# Swaps in a minibinder against a Prevotella protein

The target is a polymerase nucleotidyl transferase domain-containing protein from Prevotella.

Target sequence: MTTRMKHTDVFSSIRNVAMKLKPENGKIILFGSQARGDAHENSDWDILVLLDKDKIEVIDHDKFTYPFWELGWEINAMIHPIVYTSKEWSTLSHTSFRDNVELYGIVLC

Starting binder sequence: SPPPFDEDKFEEFKLLYRTLVERVRRRFPGEKREERLRRVRKAMVKLLRAAFGLTDEEFKEELEKVLEEVQ

Backbone model:
Amino acid sequence: MTTRMKHTDVFSSIRNVAMKLKPENGKIILFGSQARGDAHENSDWDILVLLDKDKIEVIDHDKFTYPFWELGWEINAMIHPIVYTSKEWSTLSHTSFRDNVELYGIVLC
Amino acid sequence: SPPPFDEDKFEEFKLLYRTLVERVRRRFPGEKREERLRRVRKAMVKLLRAAFGLTDEEFKEELEKVLEEVQ
């Protein structure tokens, strides 16, 4: 696939992947410029996966990030997933990173 | 304010990027090392800078270590 998709088509594709992954007692959140509405033509699609567990294991990264990477390669979009536990995320209170996600993030599932 | 440096999380992210590079290698087996790293570099750089509160000098040093490790 060499043709760049429209913004709304990319968003829909990402949300479809998120819905298929749908973590139990977790969230998948679009953040960054795409969520704020100030993205440009080549902006990344930043995805945060929050899991309700004590520790992130290697299998969690593989399970919850690879489908987004593969999607990005298939549709020629820059999709960047990261994984945190809800507990890890809570320890980032008062950081610009967490504040921006909490203020502008769009919950996909 | 930037988050404090979390060494355990940093090691976790390094493992994540190594695993991702291995998957890129299998997905695009004819690509050279530079092209493989280009596929992941932007996300890796953005995350390491934002998530770990590194100065520009610290970031350059840690980035080179990560790039060398994930090959």

All structures and binding effects described here are computed predictions, and none has been measured.

## 1. Glu12Tyr

How does Glu12Tyr in the binder look for binding?

Very poor; predicted binding deteriorates sharply. In the parent sequence, Glu12 on helix 1 rests against the target's Ile56 and His61 and hydrogen-bonds to that histidine, despite lying near the target's like-charged Glu88. With tyrosine, the binder cannot be placed reliably. The bulky ring may fit this polar site too badly for any relief of repulsion to help.

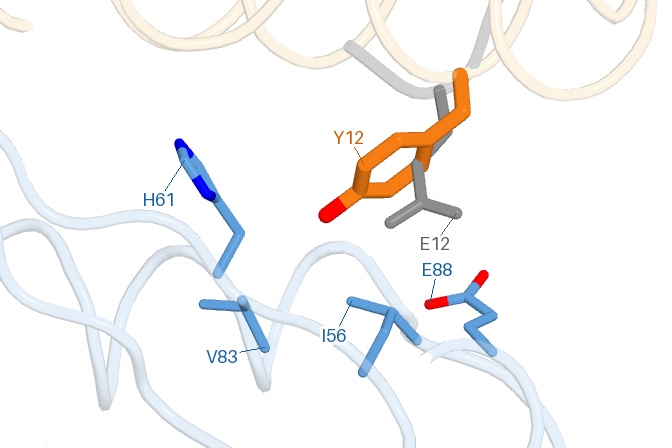
Glu12Tyr, with the old side chain in gray, the new one in orange, and target residues Ile56, His61, Val83 and Glu88 in blue. Dashes in these pictures mark polar contacts in a single prediction; a bond that most other predictions lack is treated as absent in the text.

## 2. Arg27Glu

Does Arg27Glu make the binder stick better to the target?

No, it makes predicted binding far worse. Arg27, on helix 1, lies against the target's Glu70 and Trp73 and forms a salt bridge with Glu70. The variant has no dependable bound structure, but reversing the charge plausibly turns that attraction into repulsion.

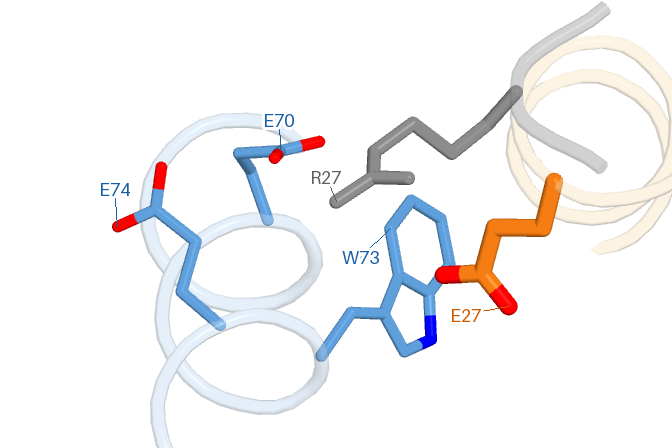
Arg27Glu overlaid on the parent's pose, with target residues Glu70, Trp73 and Glu74.

## 3. Arg23Leu

Is Arg23Leu a neutral swap as far as binding goes?

No, it is predicted to be highly detrimental. From helix 1, Arg23 forms a salt bridge with the target's Asp62 and leans on its Tyr66. The leucine design gives no trustworthy complex. Leucine offers a nonpolar surface, but the site probably also needs arginine's charge or reach.

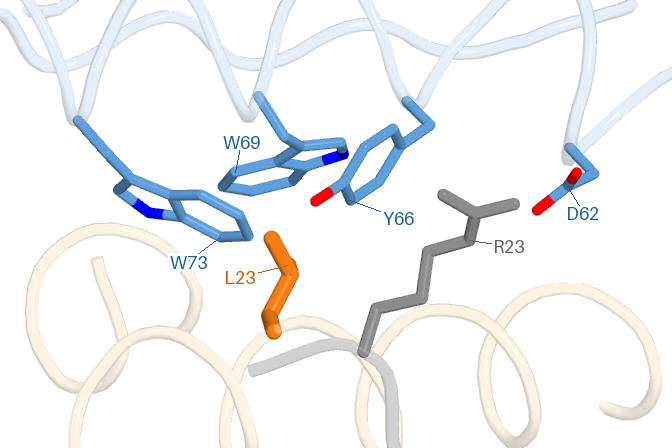
Arg23Leu overlaid on the parent's pose, with target residues Asp62, Tyr66, Trp69 and Trp73.

## 4. Ser1Asn

Is the interaction with the target likely to be reinforced by Ser1Asn?

No, it is predicted to stay much as it is, and serine is kept. Ser1, in the binder's opening loop, hydrogen-bonds to the backbone of the target's His94 and pairs backbone to backbone with its Ser96. Asparagine keeps that pairing and exchanges the His94 bond for another to Ser96, apparently an even trade.

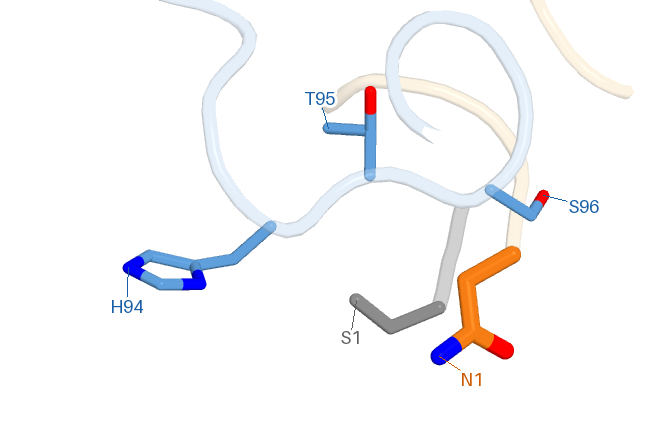
Ser1Asn beside target residues His94, Thr95 and Ser96.

## 5. Lys42Leu

What is the expected affinity change for the Lys42Leu design?

A large predicted decrease. Lys42, on helix 2, touches the target's Asp44 and His80 and makes a salt bridge with Asp44. With leucine, the binder's placement becomes uncertain. A positive side chain likely suits this acidic neighborhood better than a hydrophobic one.

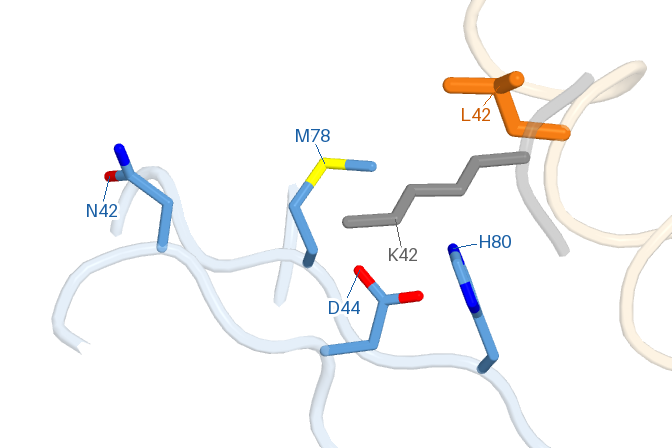
Lys42Leu with target residues Asn42, Asp44, Met78 and His80.

## 6. Ala50Arg

True or false: Ala50Arg would cost the binder some of its binding to the target.

False; it gains predicted binding, and this design becomes the parent sequence. Ala50, on helix 2, has no consistent contact with the target. Arginine reaches the target's Phe31 and Phe97 and forms a salt bridge with its Asp46. A long side chain with a positive tip seems well matched to aromatic rings beside an acid.

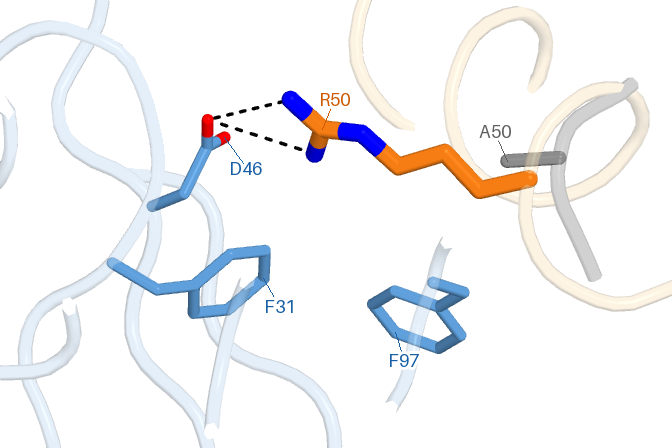
Ala50Arg with target residues Phe31, Asp46 and Phe97.

## 7. Lys46Ile

How does Lys46Ile look for binding?

Poor; modelled binding falls far below that of the new parent sequence. Lys46, on helix 2, forms salt bridges with the target's Asp44 and Asp46. Isoleucine can pair with neither acid, which may be why no convincing bound arrangement emerges.

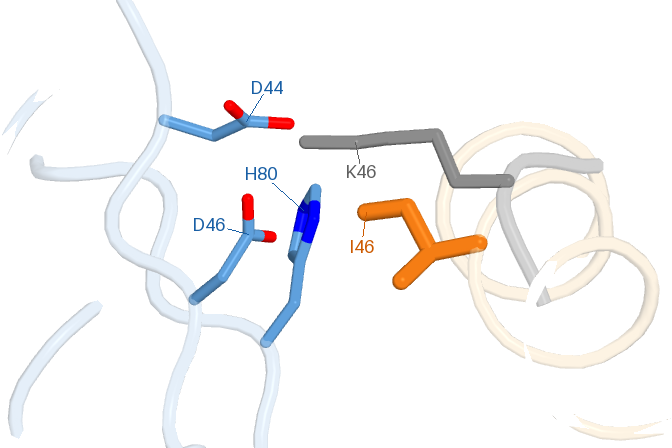
Lys46Ile overlaid on the parent's pose, with target residues Asp44, Asp46 and His80.

## 8. Arg27Leu

In your view, would Arg27Leu help the binder hold on to the target?

No, computed binding becomes much worse. Leucine still touches the target's Glu70 and Trp73 but cannot make arginine's salt bridge. Elsewhere, binder Glu12 stops resting on target His61, and binder Lys42 loses its bridge to target Asp44 and its contact with His80, although binder Phe13 gains target Ile82. Nonpolar contact alone seems insufficient here, and the distant changes suggest that the whole binder shifts.

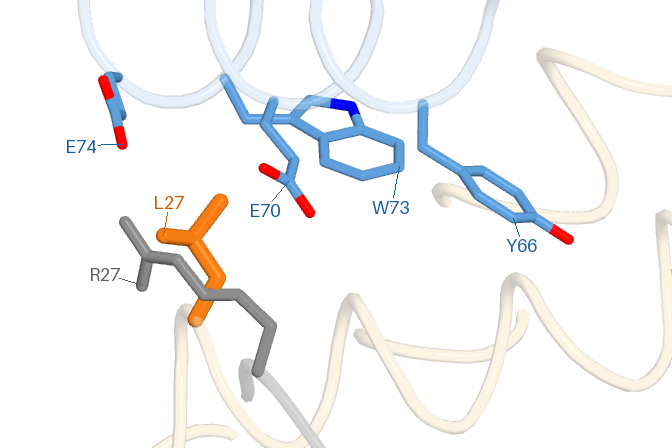
Arg27Leu with target residues Tyr66, Glu70, Trp73 and Glu74.

## 9. Phe28Val

Is Phe28Val neutral for binding?

No, it is predicted to be detrimental. Phe28, in the loop after helix 1, lies against the target's Trp73, which the smaller valine seems unable to reach. Binder Arg27 also loses its hold on target Glu70 and Trp73. New contacts from binder Tyr17, Leu20 and Arg36 to target Trp69, Tyr66 and Trp73, respectively, apparently fail to compensate.

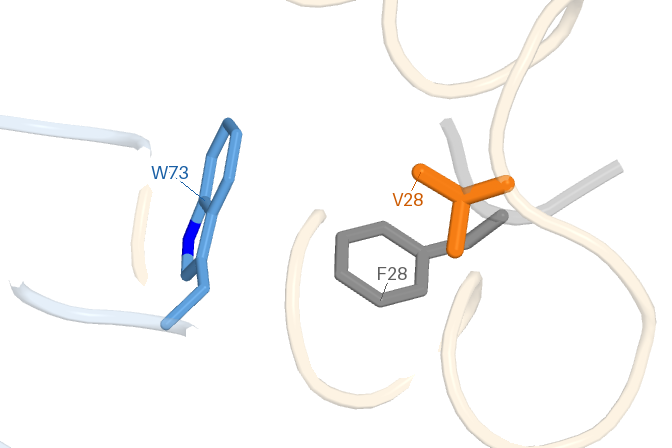
Phe28Val beside target residue Trp73.

## 10. Arg50Glu

Is Arg50Glu likely to reinforce the interaction?

No, it is expected to undermine it. The binder gives up arginine's contacts with the target's Phe31 and Phe97, along with the salt bridge to Asp46. Glutamate puts a negative charge near that same acid, so lost packing and repulsion probably both contribute.

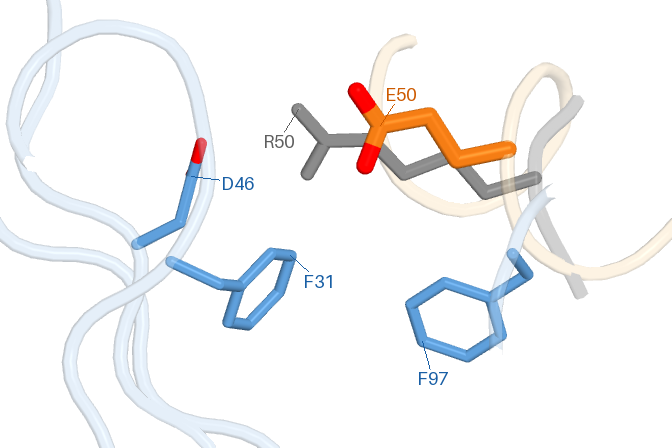
Arg50Glu with target residues Phe31, Asp46 and Phe97.

## 11. Ser1Asn alongside Arg50

What affinity change is expected from Ser1Asn now that the parent sequence carries Arg50?

A decrease is predicted. Here Ser1 has only its backbone pairing with the target's Ser96. Asparagine keeps it and adds hydrogen bonds to Ser96 and the backbone of target His94, while binder Lys42 loses contact with target His80. The local gains do not explain the decline, and extra hydrogen bonds need not make a better design.

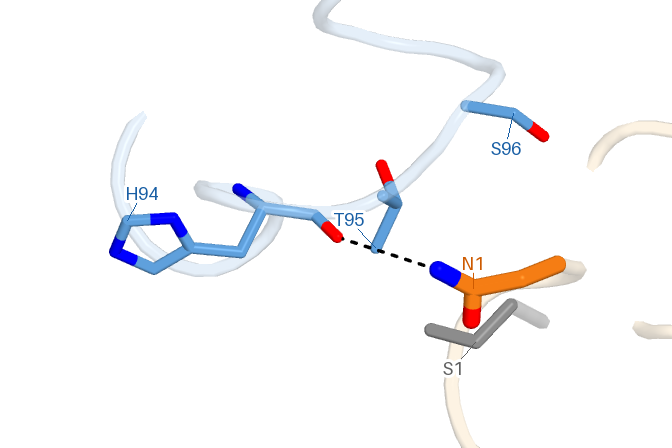
Ser1Asn with target residues His94, Thr95 and Ser96.

## 12. Lys9Val

True or false: Lys9Val would cost the binder some of its grip.

True, and the predicted loss is large. Lys9, on helix 1, hydrogen-bonds to the backbone of the target's Val83, lies along its Tyr84 and Glu88, and forms a salt bridge with Glu88. Short, uncharged valine cannot supply those polar links, a likely reason that the design has no reliable docked position.

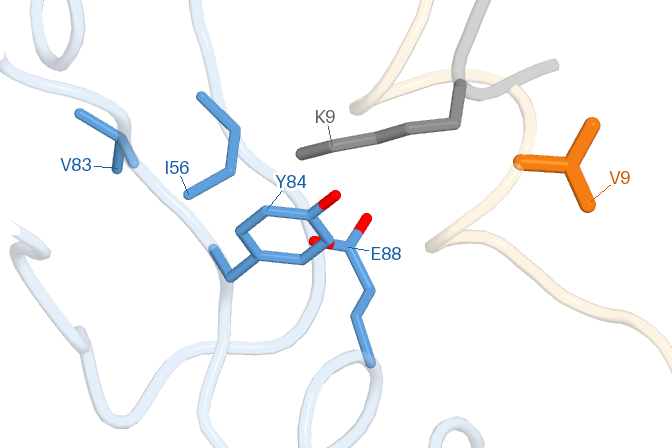
Lys9Val overlaid on the parent's pose, with target residues Ile56, Val83, Tyr84 and Glu88.

## 13. Arg50Leu

How does binding look with Arg50Leu?

Poor; it weakens in the prediction. Leucine keeps contact with the target's Phe31 but loses Phe97 and the salt bridge to Asp46. Since glutamate also falls short here, arginine's advantage appears to lie in combining reach with positive charge.

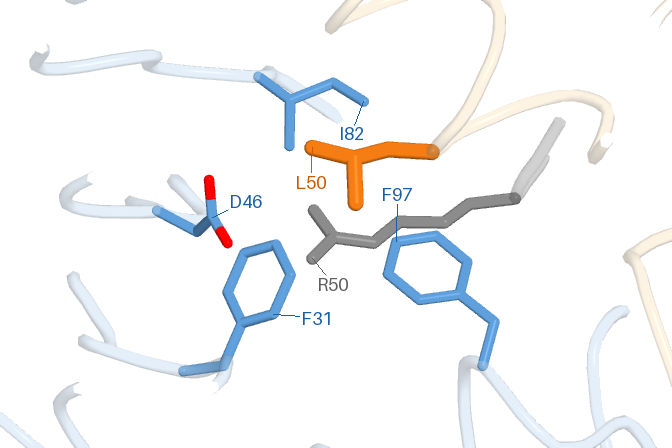
Arg50Leu with target residues Phe31, Asp46, Ile82 and Phe97.

## 14. Arg39Asp

Would you say Arg39Asp makes the binder stick better?

Yes, it improves predicted binding, and the swap joins Arg50 in the parent sequence. Arg39, on helix 2, only grazes the target's Trp69, Trp73 and Met78. The shorter aspartate settles against target Met78 and His80 and hydrogen-bonds to the histidine, a suitable partner for a carboxylate.

Contacts along helix 1 change too. Binder Leu16 moves from target His61 to Thr65 and Tyr66, binder Thr19 also meets Tyr66, and binder Arg27 loses its contact and salt bridge with target Glu70. The gain may reflect both the new bond and this resettling, in which the Arg27 bridge appears dispensable.

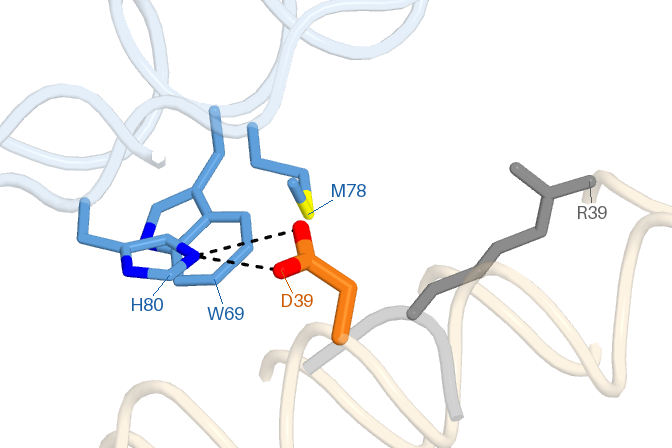
Arg39Asp, with the old binder overlaid on the new pose, beside target residues Trp69, Met78 and His80.

## 15. Lys42Arg

As far as binding goes, is Lys42Arg a neutral swap?

Yes, it is predicted to be about neutral, so lysine stays. Arginine loses the salt bridge to the target's Asp44 and only brushes its Met78, while binder Arg27 regains its bridge to target Glu70. Set beside Lys42Leu, this suggests that positive charge at position 42 matters more than one particular bridge.

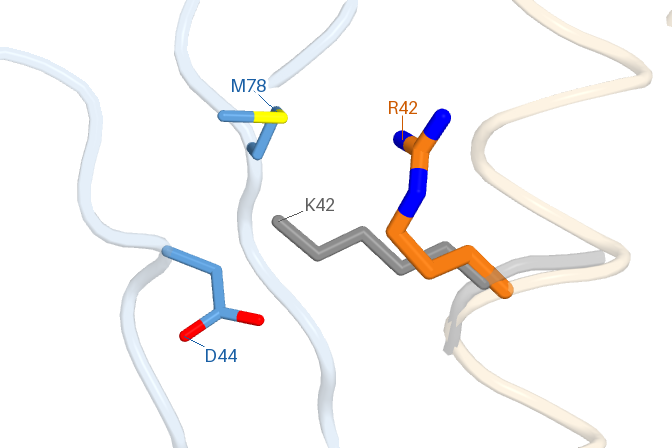
Lys42Arg with target residues Asp44 and Met78.

## 16. Arg36Gln

Is the interaction likely to be strengthened by Arg36Gln?

No, the modelled strength is about the same, and the parent sequence stands. Arg36, on helix 2, rests on the target's Trp73 and hydrogen-bonds to its backbone and to target Asn76. Glutamine makes just a hydrogen bond to Trp73. Binder Arg27 picks up contact with that tryptophan, while binder Phe13 and Leu16 part from target Tyr84 and Thr65, respectively. A neutral polar residue seems adequate here.

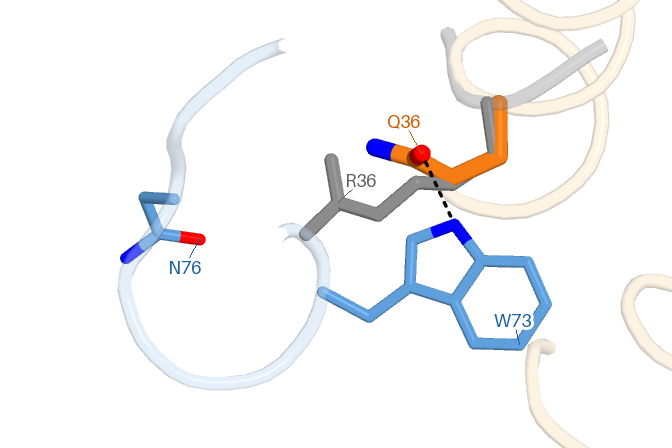
Arg36Gln with target residues Trp73 and Asn76.

## 17. Ala51Met

True or false: Ala51Met would cost the binder some binding.

False; predicted binding is retained at about the same level, and the swap is not carried forward. Ala51, on helix 2, scarcely reaches the target's Tyr84 and Leu92, whereas methionine lies against its Ile82 and Tyr84. Binder Ser1 gains a hydrogen bond to target His94, and binder Pro3 meets Leu92. These gains may be offset as binder Phe13 and Leu16 leave target Tyr84 and Thr65, and binder Asp39 loses its hydrogen bond to target His80.

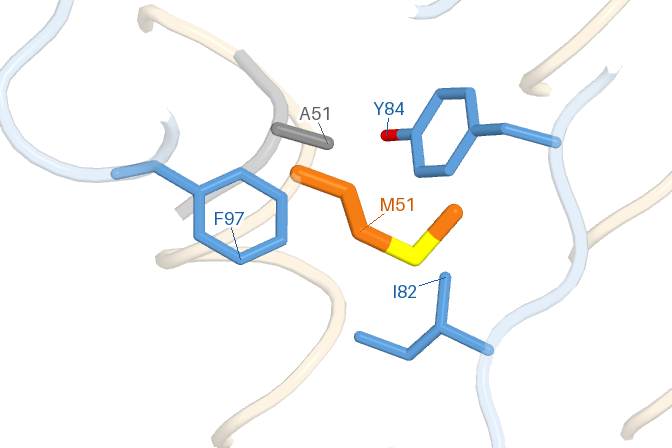
Ala51Met with target residues Ile82, Tyr84 and Phe97.

## What this target wants from a binder

The best design carries Ala50Arg and Arg39Asp. Its interface is modelled with confidence, and it is predicted to bind far better than the starting sequence.

Final binder sequence: SPPPFDEDKFEEFKLLYRTLVERVRRRFPGEKREERLRDVRKAMVKLLRRAFGLTDEEFKEELEKVLEEVQ

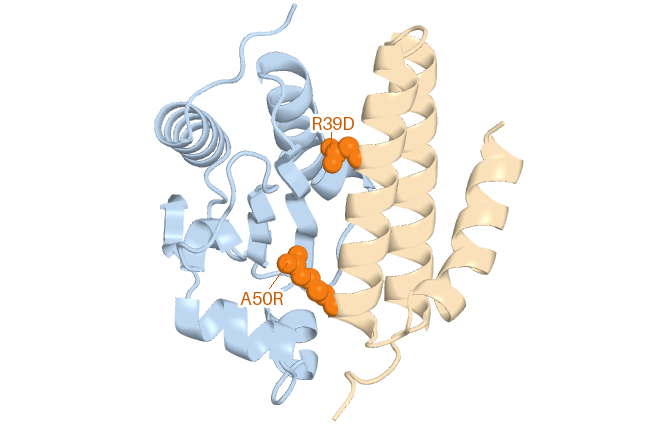
The whole final complex, with the target in pale blue, the binder in pale orange, and the side chains from Arg39Asp and Ala50Arg as orange spheres.

The predictions favor long, positive side chains facing the target's acids. On helix 1, binder Lys9 pairs with target Glu88, and binder Arg23 with target Asp62 and Glu70. On helix 2, binder Lys42, Lys46 and Arg50 cover the target's Asp44 and Asp46, with Arg50 also reaching target Phe97. At binder position 39, however, a short aspartate that bonds to target His80 is preferred over arginine.

The predictions also favor a large ring over valine at binder position 28, against target Trp73. Binder Leu16, Thr19, Leu20, Val24, Val40 and Ala43 help cover the target's aromatic patch of Tyr66, Trp69 and Trp73, although no swap tests them. Glutamine at binder position 36, arginine at 42 and methionine at 51 are tolerated without clear benefit.

The swaps to avoid, by these predictions, are hydrophobic replacements for the binder's charges at 9, 23, 27, 42, 46 and 50, acids at 27 or 50, and tyrosine at 12. Asparagine at position 1 is neutral at best. Arg27 has no steady contact in the final complex, so the case for it rests on the earlier parent sequences.